Designing a nanobody against an Ancylostoma receptor L-domain protein

The starting design is a nanobody that sits, mainly through CDR2 and CDR3, against strands and proline-rich loops of a receptor L-domain-containing protein from the hookworm Ancylostoma ceylanicum. Every structure and binding effect here is computed, not measured.

Target sequence, possibly one domain of the protein: MSCMLLTRTTTNTTIECAMPPHLDSNVDFGDCTHLYGPLLVRSDVSHVKLSGKTSEYIYTGCIRINNTKLVDLSFLEKFRDFTAMPNCQQYIAGNEELCVEDPSELREWFPGINIYDNMEPCGDHQCYGGAVTESYLEETAECTTRVGDLIITQWHGKPPNINILYKTKEIHGRLIIYHNQGLGDFDYFKNVEKIGKPSIRGGFAPLT

Starting nanobody: EVQLVESGGGLVQAGGSLRLSCVASGITVEESALAWYRQPPGNERDWVATIVLGVIAYADSVKGRFTVSRDNAKNTLYLQMNSLEPEDTATYYCWDMNQDIWGQGTLVTVSS

The predicted pose of the binder on its target:
């Protein structure tokens, strides 16, 4: 990934950069504050992690995400300060692993975006928990709710399909992590909204 | 209909220079996201440079040797290639990133 030809020794200044030709799984925008150009994602990417000093970019471009392995769009929040380029059709289409439950927010951020041919309908899919391995993830790739304990142990680096965990919205049990190597950044449960046992009052009890 | 036509390729000695042109129709180069790519013989296409609304980025392998410019009156994108090396031998393409349209390419051969 190349950032622009910038004479950059200062913070708090405008630093204009061109978007890369395609976003990879890990994108470092460095000191960039303003991004220009269409946003495309390489077809084999399942999750985009952005790094850099800026928490939200001033973005002039258009969103063109098609035929990827993306499982979530959370990274797009950093581009919501958005101005459309002329003559650029916007779409999020043909992403077979991507469920867009509520496209209204995306249409607000990126006016005129077309969202079609992704995973539809979005449904709640329940699976049993257990030891999280490559094969467990493959067998549970559609699941949004995991019932029972999820156990992450004895890893020597992350499974290649770890990004499936970003689909998890609820864990009806404990999340247990111990005796692992090579976890690095570990944000795969950031989309979890409920964890623990259901309570009598319809909520979830804290795990202790 | 969007069309991109590259020209200016040819045979050049190592250390020499060439200027490639990409003439556009159906779009306005000033308002577009455009890129130069190259495909070495027997290899995949490699990104060379991008220009979007006057903001330019270069691949590390060409920084300081290649320069992108444009002539809005002629609706033409240029790639000035200096200090050419045999490793720069490739077919060079321009790409309209907004419309996903490629030109037919122009061959550059750099001999030692």
């Amino acid at each position: 990934m190349s950032c622009m030809l910038l004479t950059r020794t200062t913070t708090n200044t405008t630093i204009e950069c061109a978007m890369p030709p395609h976003l990879d799984s890990n994108v470092d925008f460095g000191d960039c504050t303003h991004l220009y150009g269409p946003l495309l994602v390489r077809s084999d990417v399942s999750h985009v992690k952005l790094s850099g000093k800026t928490s939200e970019y001033i973005y002039t471009g258009c969103i063109r995400i098609n035929n990827t392995k993306l499982v979530d769009l959370s990274f797009l929040e950093k581009f919501r300060d958005f101005t459309a380029m002329p003559n650029c059709q916007q779409y999020i289409a043909g992403n077979e692993e991507l469920c867009v439950e509520d496209p209204s927010e995306l249409r607000e951020w990126f006016p005129g975006i077309n969202i079609y041919d992704n995973m539809e309908p979005c449904g709640d899919h329940q699976c049993y928990g257990g030891a999280v391995t490559e094969s467990y993830l493959e067998e549970t790739a559609e699941c949004t709710t995991r019932v029972g304990d999820l156990i992450i142990t004895q890893w020597h680096g992350k499974p290649p399909n770890i990004n499936i965990l970003y689909k998890t919205k609820e864990i009806h049990g404990r999340l247990i992590i111990y005796h692992n190597q090579g976890l690095g950044d570990f944000d795969y449960f950031k989309n979890v909204e409920k964890i623990g046992k259901p309570s009598i009052r319809g909520g979830f009890a804290p795990l202790t | 209909e969007v069309q991109l036509v590259e020209s200016g390729g040819g045979l050049v000695q190592a250390g020499g220079s060439l200027r490639l042109s990409c003439v556009a129709s159906g779009i306005t180069v000033e308002e577009s996201a455009l890129a130069w790519y190259r495909q070495p013989p027997g290899n995949e296409r490699d990104w060379v440079a991008t220009i979007v609304l006057g903001v330019i980025a270069y691949a590390d392998s060409v920084k300081g040797r290649f320069t992108v410019s444009r002539d809005n009156a002629k609706n033409t994108l240029y790639l000035q290639m200096n200090s050419l090396e045999p490793e720069d031998t490739a077919t060079y393409y321009c790409w309209d990133m907004n419309q996903d349209i490629w030109g037919q390419g122009t061959l550059v051969t750099v001999s030692s």

Numbering runs sequentially along each chain, without an antibody scheme. In CDR2, V55 rests on target E16, C17, A18 and Y36, and V52 on target Y36, G37 and M85. CDR1's E31 and A33 meet target P86 and P38 respectively, while framework W47 covers target P21. In CDR3, the backbones of M97 and N98 hydrogen-bond to target R64. All mutations are in the nanobody, each made on the best design so far, the parent sequence.

1. Q: M97 lies against target P38. How should M97E affect complex formation? A: It is predicted to make little difference, so the parent stays. Glutamate keeps the P38 contact and the backbone bond to target R64, which needs no particular side chain. Nanobody D100 gains a salt bridge to R64, without evident benefit.

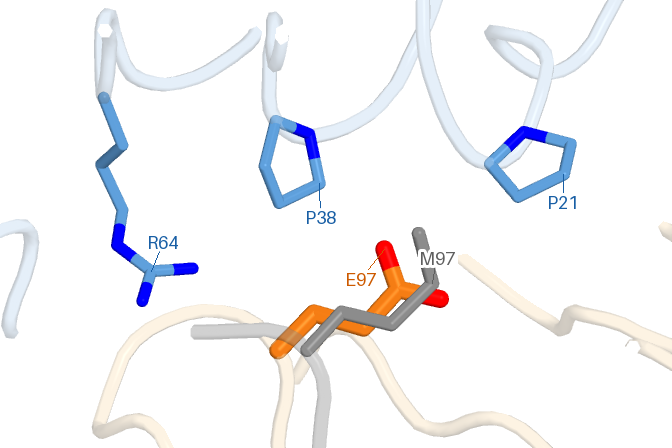
M97E near target P21, P38 and R64, with the old side chain gray, the new one orange and target residues blue. Each close-up shows one of several predicted models, with close polar atoms joined by dashes; the description keeps to bonds found in a majority of the models.

2. Q: V55 sits among target E16, C17, A18 and Y36. V55Y: keep or toss? A: Toss; predicted binding worsens sharply. The variant cannot be placed on the target with confidence. Perhaps a site that suits compact valine has no room for a phenol ring.

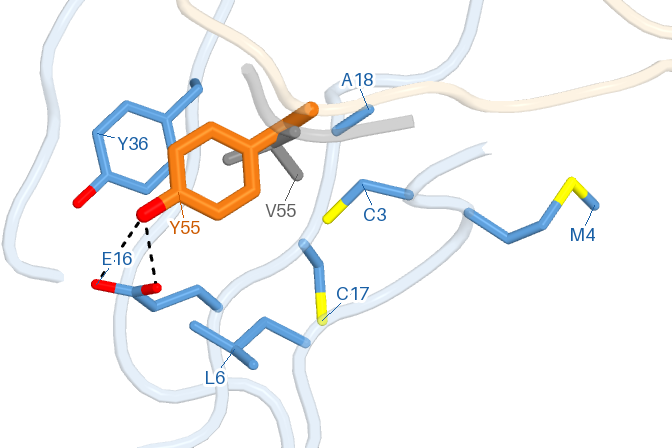
V55Y with target E16, C17, A18 and Y36.

3. Q: CDR1's A33 rests on target P38, and CDR3's D100 grazes target R64. Are A33V and D100E worth making? A: Probably not; binding is predicted to fall steeply. No reliable pose emerges. Valine's branches might crowd the proline, but the longer acid could also be responsible.

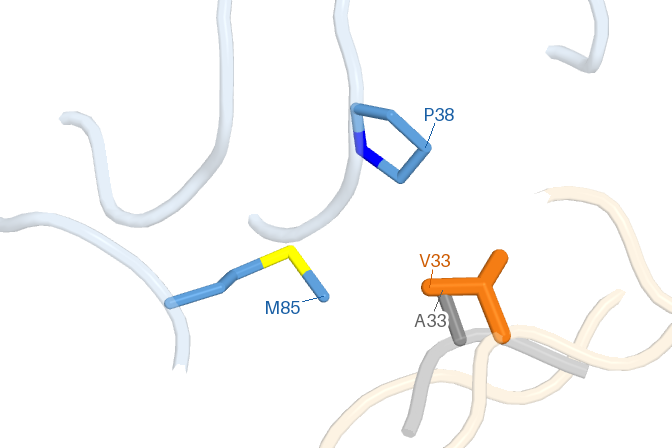
A33V beside target P38 and M85.

4. Q: Take V55 again, on target E16 to A18 and Y36, and D100, just reaching target R64. Would V55M with D100Q improve on the parent? A: No, a large predicted setback. The placement is uncertain. Methionine is hydrophobic but longer than valine, so shape may matter at 55, though losing the charge at 100 clouds that reading.

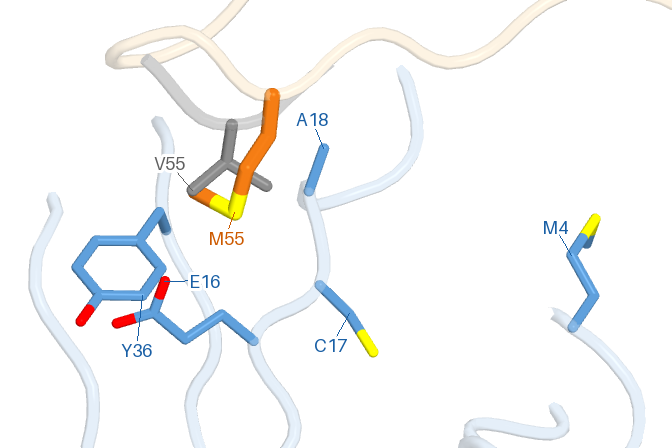
V55M among target E16, C17, A18 and Y36.

5. Q: In CDR2, L53 only brushes target Y36, T60 and M85, and I56 has no steady contact. Would a design with L53F and I56T outcompete the parent? A: Yes, by a wide predicted margin, and it becomes the parent. F53 settles against the residues leucine brushed, while T56 lightly touches target A18. A broad ring plausibly covers this tyrosine and methionine surface better, although threonine may share the credit.

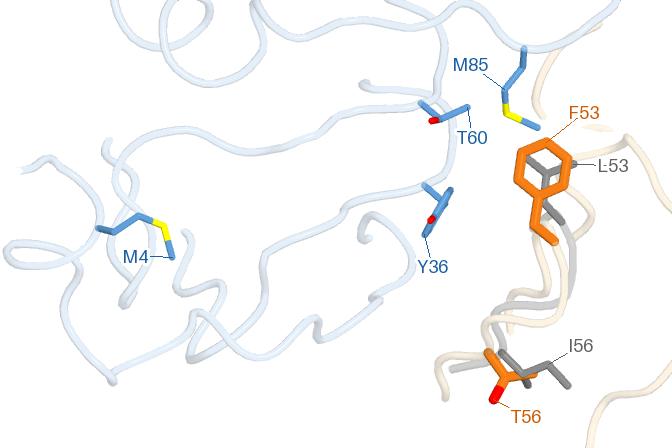
L53F and I56T with target Y36, T60 and M85.

6. Q: CDR1's S32 skims target M85, and CDR2's T50 skims target A18. What do S32A and T50D do to binding? A: It is predicted to become much weaker. There is no dependable pose to inspect. Aspartate may dislike being buried by a nonpolar surface, but the two mutations cannot be separated.

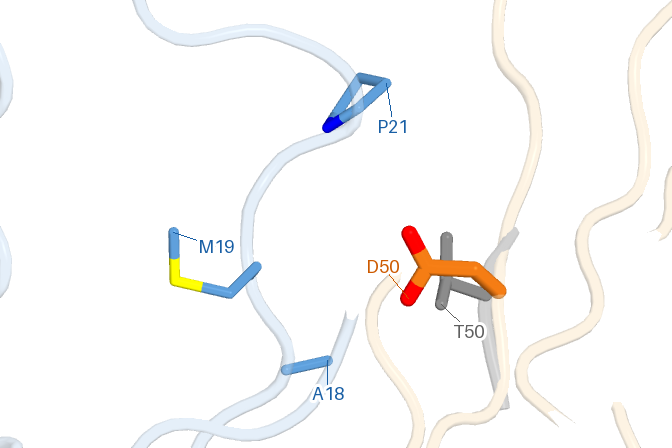
T50D, overlaid on the parent's pose, near target A18, M19 and P21.

7. Q: S32 grazes target M85, V52 lies on target Y36, G37 and M85, and N98 meets target M85 and R64. How should S32G, V52N and N98V affect complex formation? A: It is predicted to be disfavoured. G32 has no steady contact. N52 trades M85 for target A18 and hydrogen-bonds to the Y36 backbone, while V98 keeps its predecessor's contacts and adds target C88. Nanobody E31 leaves target P86. The new hydrogen bond may not repay the cost of burying an amide.

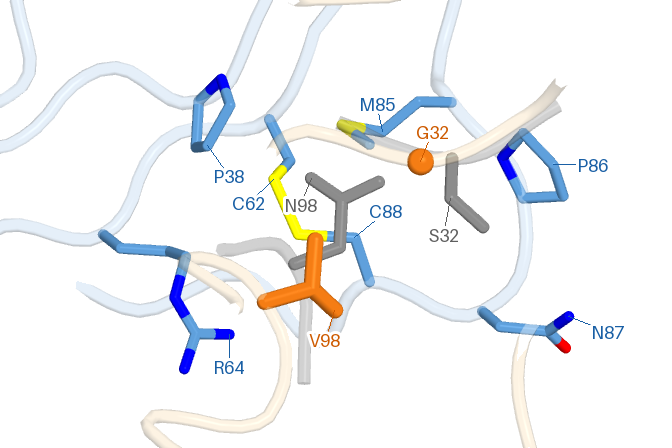
N98V and S32G with target R64, M85, P86 and C88.

8. Q: M97 now touches just target P38. M97F: keep or toss? A: Keep; predicted binding improves, and this is the new parent. F97 spreads across target P38, L40, C62 and R64, with a backbone bond to R64. F53 gains target P86, though E31 loses its packing there and V52 leaves target M85. This lone mutation suggests that the largely nonpolar patch rewards a broad ring.

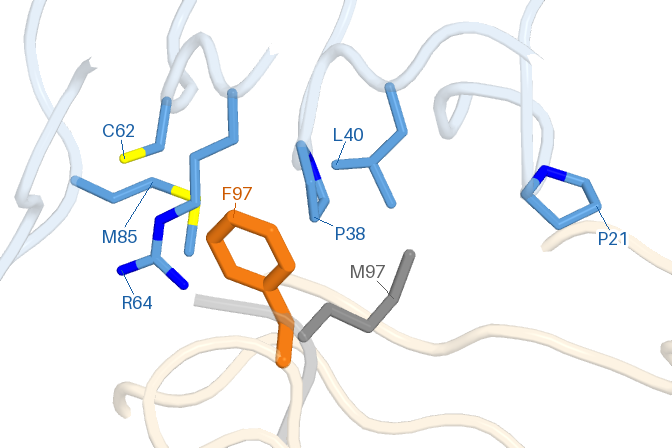
M97F against target P38, L40, C62 and R64.

9. Q: CDR2's A57 just reaches target A18, and F97 covers target P38, L40, C62 and R64. Are A57S and F97S worthwhile? A: Probably not; a large drop in binding is predicted. The complex has no convincing arrangement. Serine at 97 would leave the patch uncovered, a likely cost, though A57S may contribute.

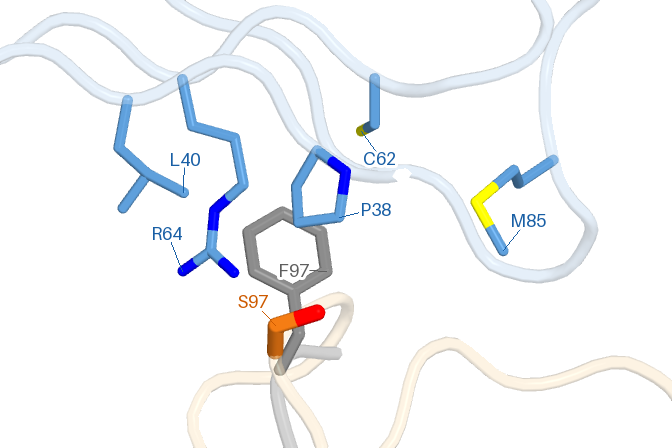
F97S with target P38, L40, C62 and R64.

10. Q: F53 lies on target Y36, T60, M85 and P86, F97 covers the target's P38 patch, and N98 hydrogen-bonds to target R64 and P86. Would F53Y, F97E and N98W be an upgrade? A: No, a severe predicted setback. No trustworthy pose results. Glutamate was as good as methionine at 97 earlier, so it may not explain everything; the added hydroxyl or bulky tryptophan could also interfere.

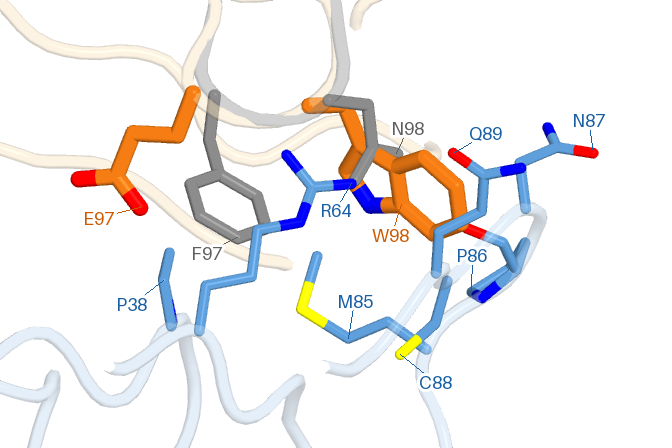
N98W and F97E, overlaid on the parent's pose, near target P38, R64, M85 and P86.

11. Q: V52 nestles against target Y36 and G37. Would the V52Q design outcompete the parent? A: No, it is expected to lose badly. Its position on the target is unresolved. Together with the design carrying V52N, this suggests that a short nonpolar side chain suits this close approach to the target backbone better than an amide.

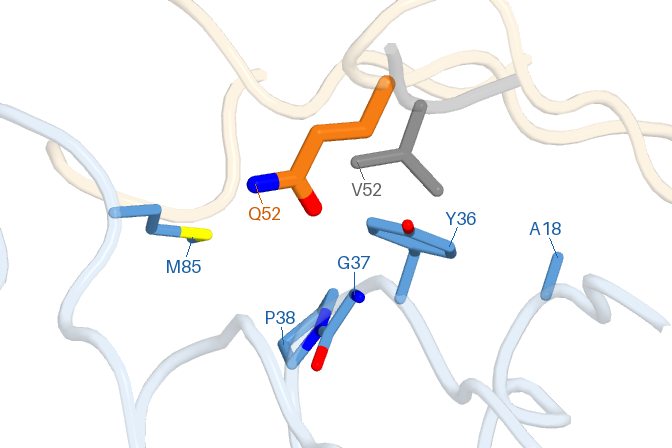
V52Q near target A18, Y36 and G37.

12. Q: V55 contacts target E16 to A18 and Y36, and T56 grazes target A18. What follows from V55H with T56Y? A: Modelled binding becomes far weaker. No pose is convincing. Every larger residue tried at 55 has accompanied such a loss, which fits a tight site, though Y56 could hurt too.

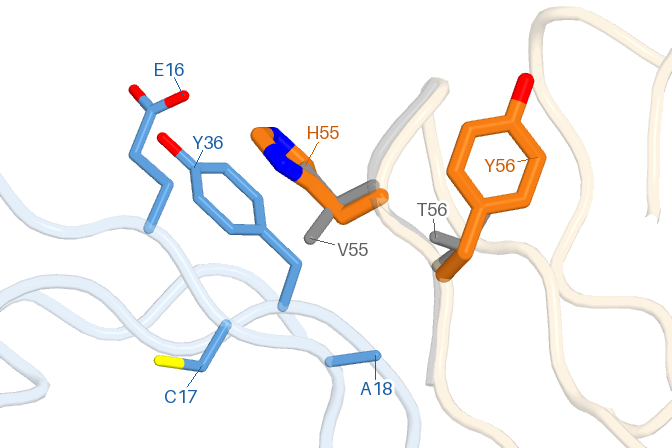
V55H and T56Y beside target E16, C17, A18 and Y36.

13. Q: F53 covers target Y36, T60, M85 and P86, while T56 and A57 brush target A18. How should F53L, T56D and A57E affect complex formation? A: It is predicted to be strongly disfavoured. The design lacks a reliable placement. Besides losing the ring, it adds acids that might repel nearby target E16 or shed water without finding partners.

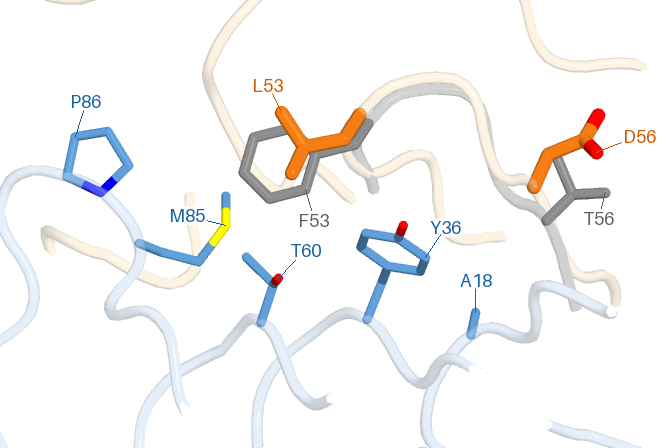
F53L and T56D with target A18, Y36, T60 and M85.

14. Q: E31 skims target P86, F97 covers target P38, L40, C62 and R64, and N98 bonds to target R64 and P86. E31L, F97M and N98L: keep or toss? A: Keep; binding is predicted to improve, giving a new parent. The pose shifts. L98 takes over target P38, C62 and R64, touches M85 and retains the backbone bond. M97 lies on target P21 and P38, and L31 grazes target M85 and P86. Nanobody Y37 gains target P21 and W95 gains target H22 and L40, while F53 leaves target T60. Hydrophobic coverage seems to be shared more widely, but no single mutation can claim the gain.

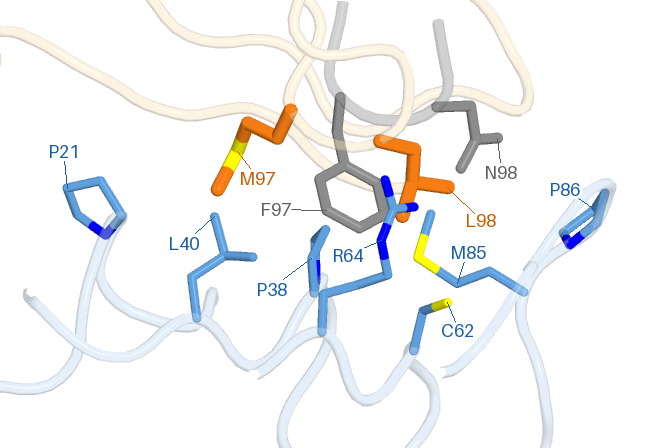
N98L and F97M with target P21, P38, C62, R64 and M85.

15. Q: F53 rests on target Y36, M85 and P86, and T56 brushes target A18. Are F53L and T56S worth it? A: Not for binding; little change is expected, and the parent stays. L53 keeps only Y36, and S56 still brushes A18. V52 regains target M85, perhaps compensating, so the ring appears dispensable in this setting.

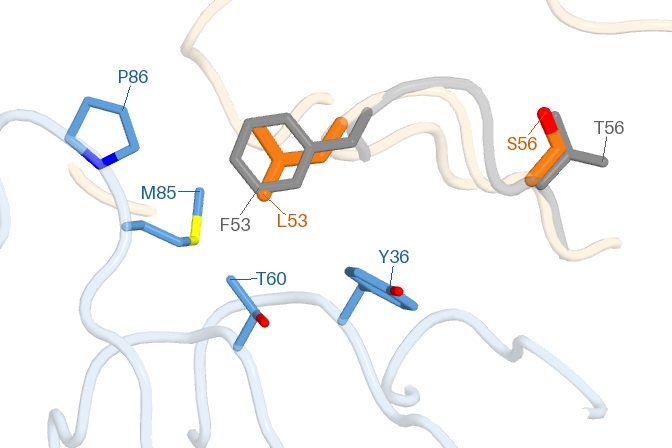
F53L and T56S near target Y36, T60, M85 and P86.

16. Q: CDR2's G54 has no steady contact, and M97 lies on target P21 and P38. Would G54N with M97F improve on the parent? A: Yes, a predicted improvement, and both are carried forward. F97 adds target P20, and V52 gains target A18. Aromatic rings stack well on prolines, which may explain the gain. N54 makes no steady contact, but could influence the loop's shape.

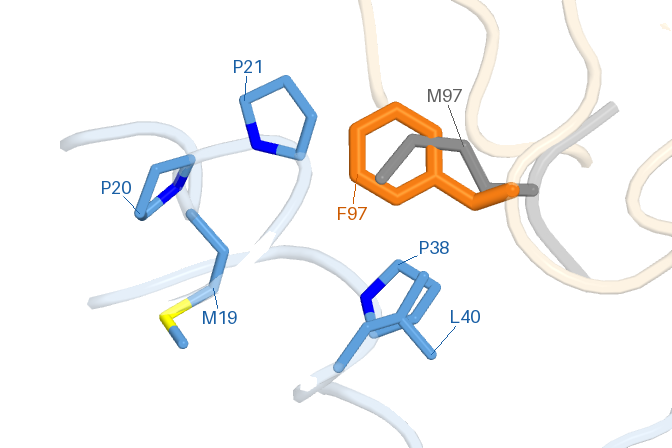
M97F beside target P20, P21 and P38.

17. Q: F53 meets target Y36, T60, M85 and P86; F97, target P20, P21 and P38; and L98, target P38, C62 and R64. Would F53L, F97L and L98M outcompete the parent? A: No, the design is predicted to lose. L53 merely grazes Y36 and T60, and L97 leaves P20 and P21 for P38 and target L40, which W95 loses. M98 keeps leucine's contacts and, like V52, gains M85. That apparently cannot make up for the missing rings.

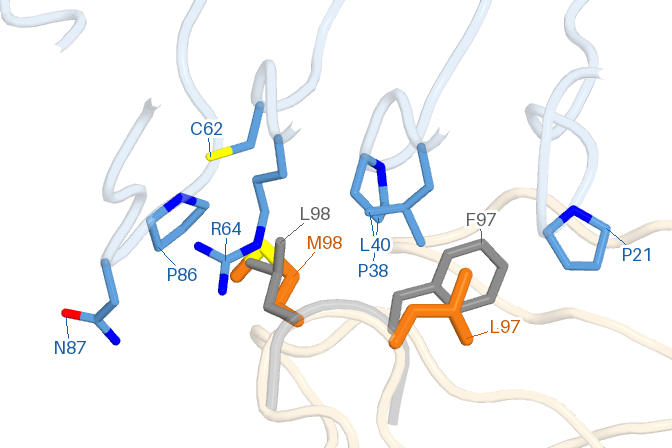
L98M and F97L with target P21, P38, L40, C62 and R64.

18. Q: F53 spans target Y36, T60, M85 and P86, and F97 lies along target P20, P21 and P38. What do F53L and F97M do to binding? A: It is predicted to weaken, so the parent stays. L53 retains only Y36, and M97 loses P20. V52 and L98 pick up M85, but give up their packing on target A18 and R64 respectively. Reduced aromatic coverage is a likely cause, though the share of each ring is unknown.

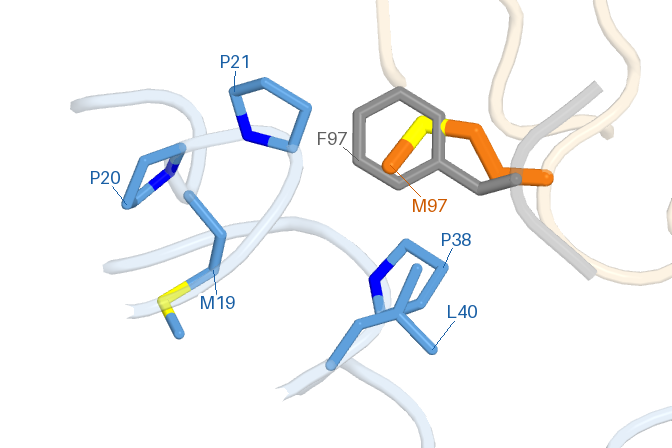
F97M near target P20, P21 and P38.

The best design overall is design 16, carrying E31L, L53F, G54N, I56T, M97F and N98L. Its interface is confidently modelled, and it is predicted to bind far better than the start.

Final nanobody: EVQLVESGGGLVQAGGSLRLSCVASGITVELSALAWYRQPPGNERDWVATIVFNVTAYADSVKGRFTVSRDNAKNTLYLQMNSLEPEDTATYYCWDFLQDIWGQGTLVTVSS

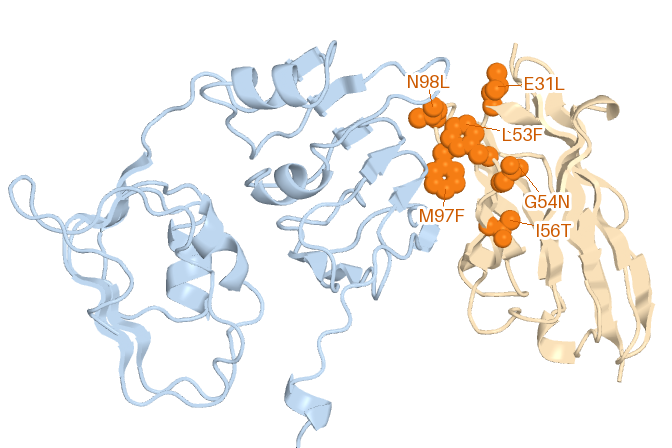
The whole final complex, with the target pale blue, the nanobody pale orange and side chains that differ from the start as orange spheres.

For this target, the predictions favour broad hydrophobic coverage, with compact residues where the fit appears close. In CDR3, they favour phenylalanine at 97 against target P20, P21 and P38, and leucine at 98 against target P38, C62 and R64, with its backbone bonded to R64. Nanobody Y37 and W47 also cover target P21, W95 meets target H22 and L40, and A33 and L31 rest on target P38 and P86 respectively. In CDR2, phenylalanine at 53 suits target Y36, T60, M85 and P86, although one design does as well with leucine. Valines are favoured at 52 and 55, around target A18 and Y36.

The predictions discourage larger residues at 55, amides at 52 and giving up both phenylalanines. They also count against acids at 50, 56 and 57 and serine at 97, though these appear only alongside other mutations.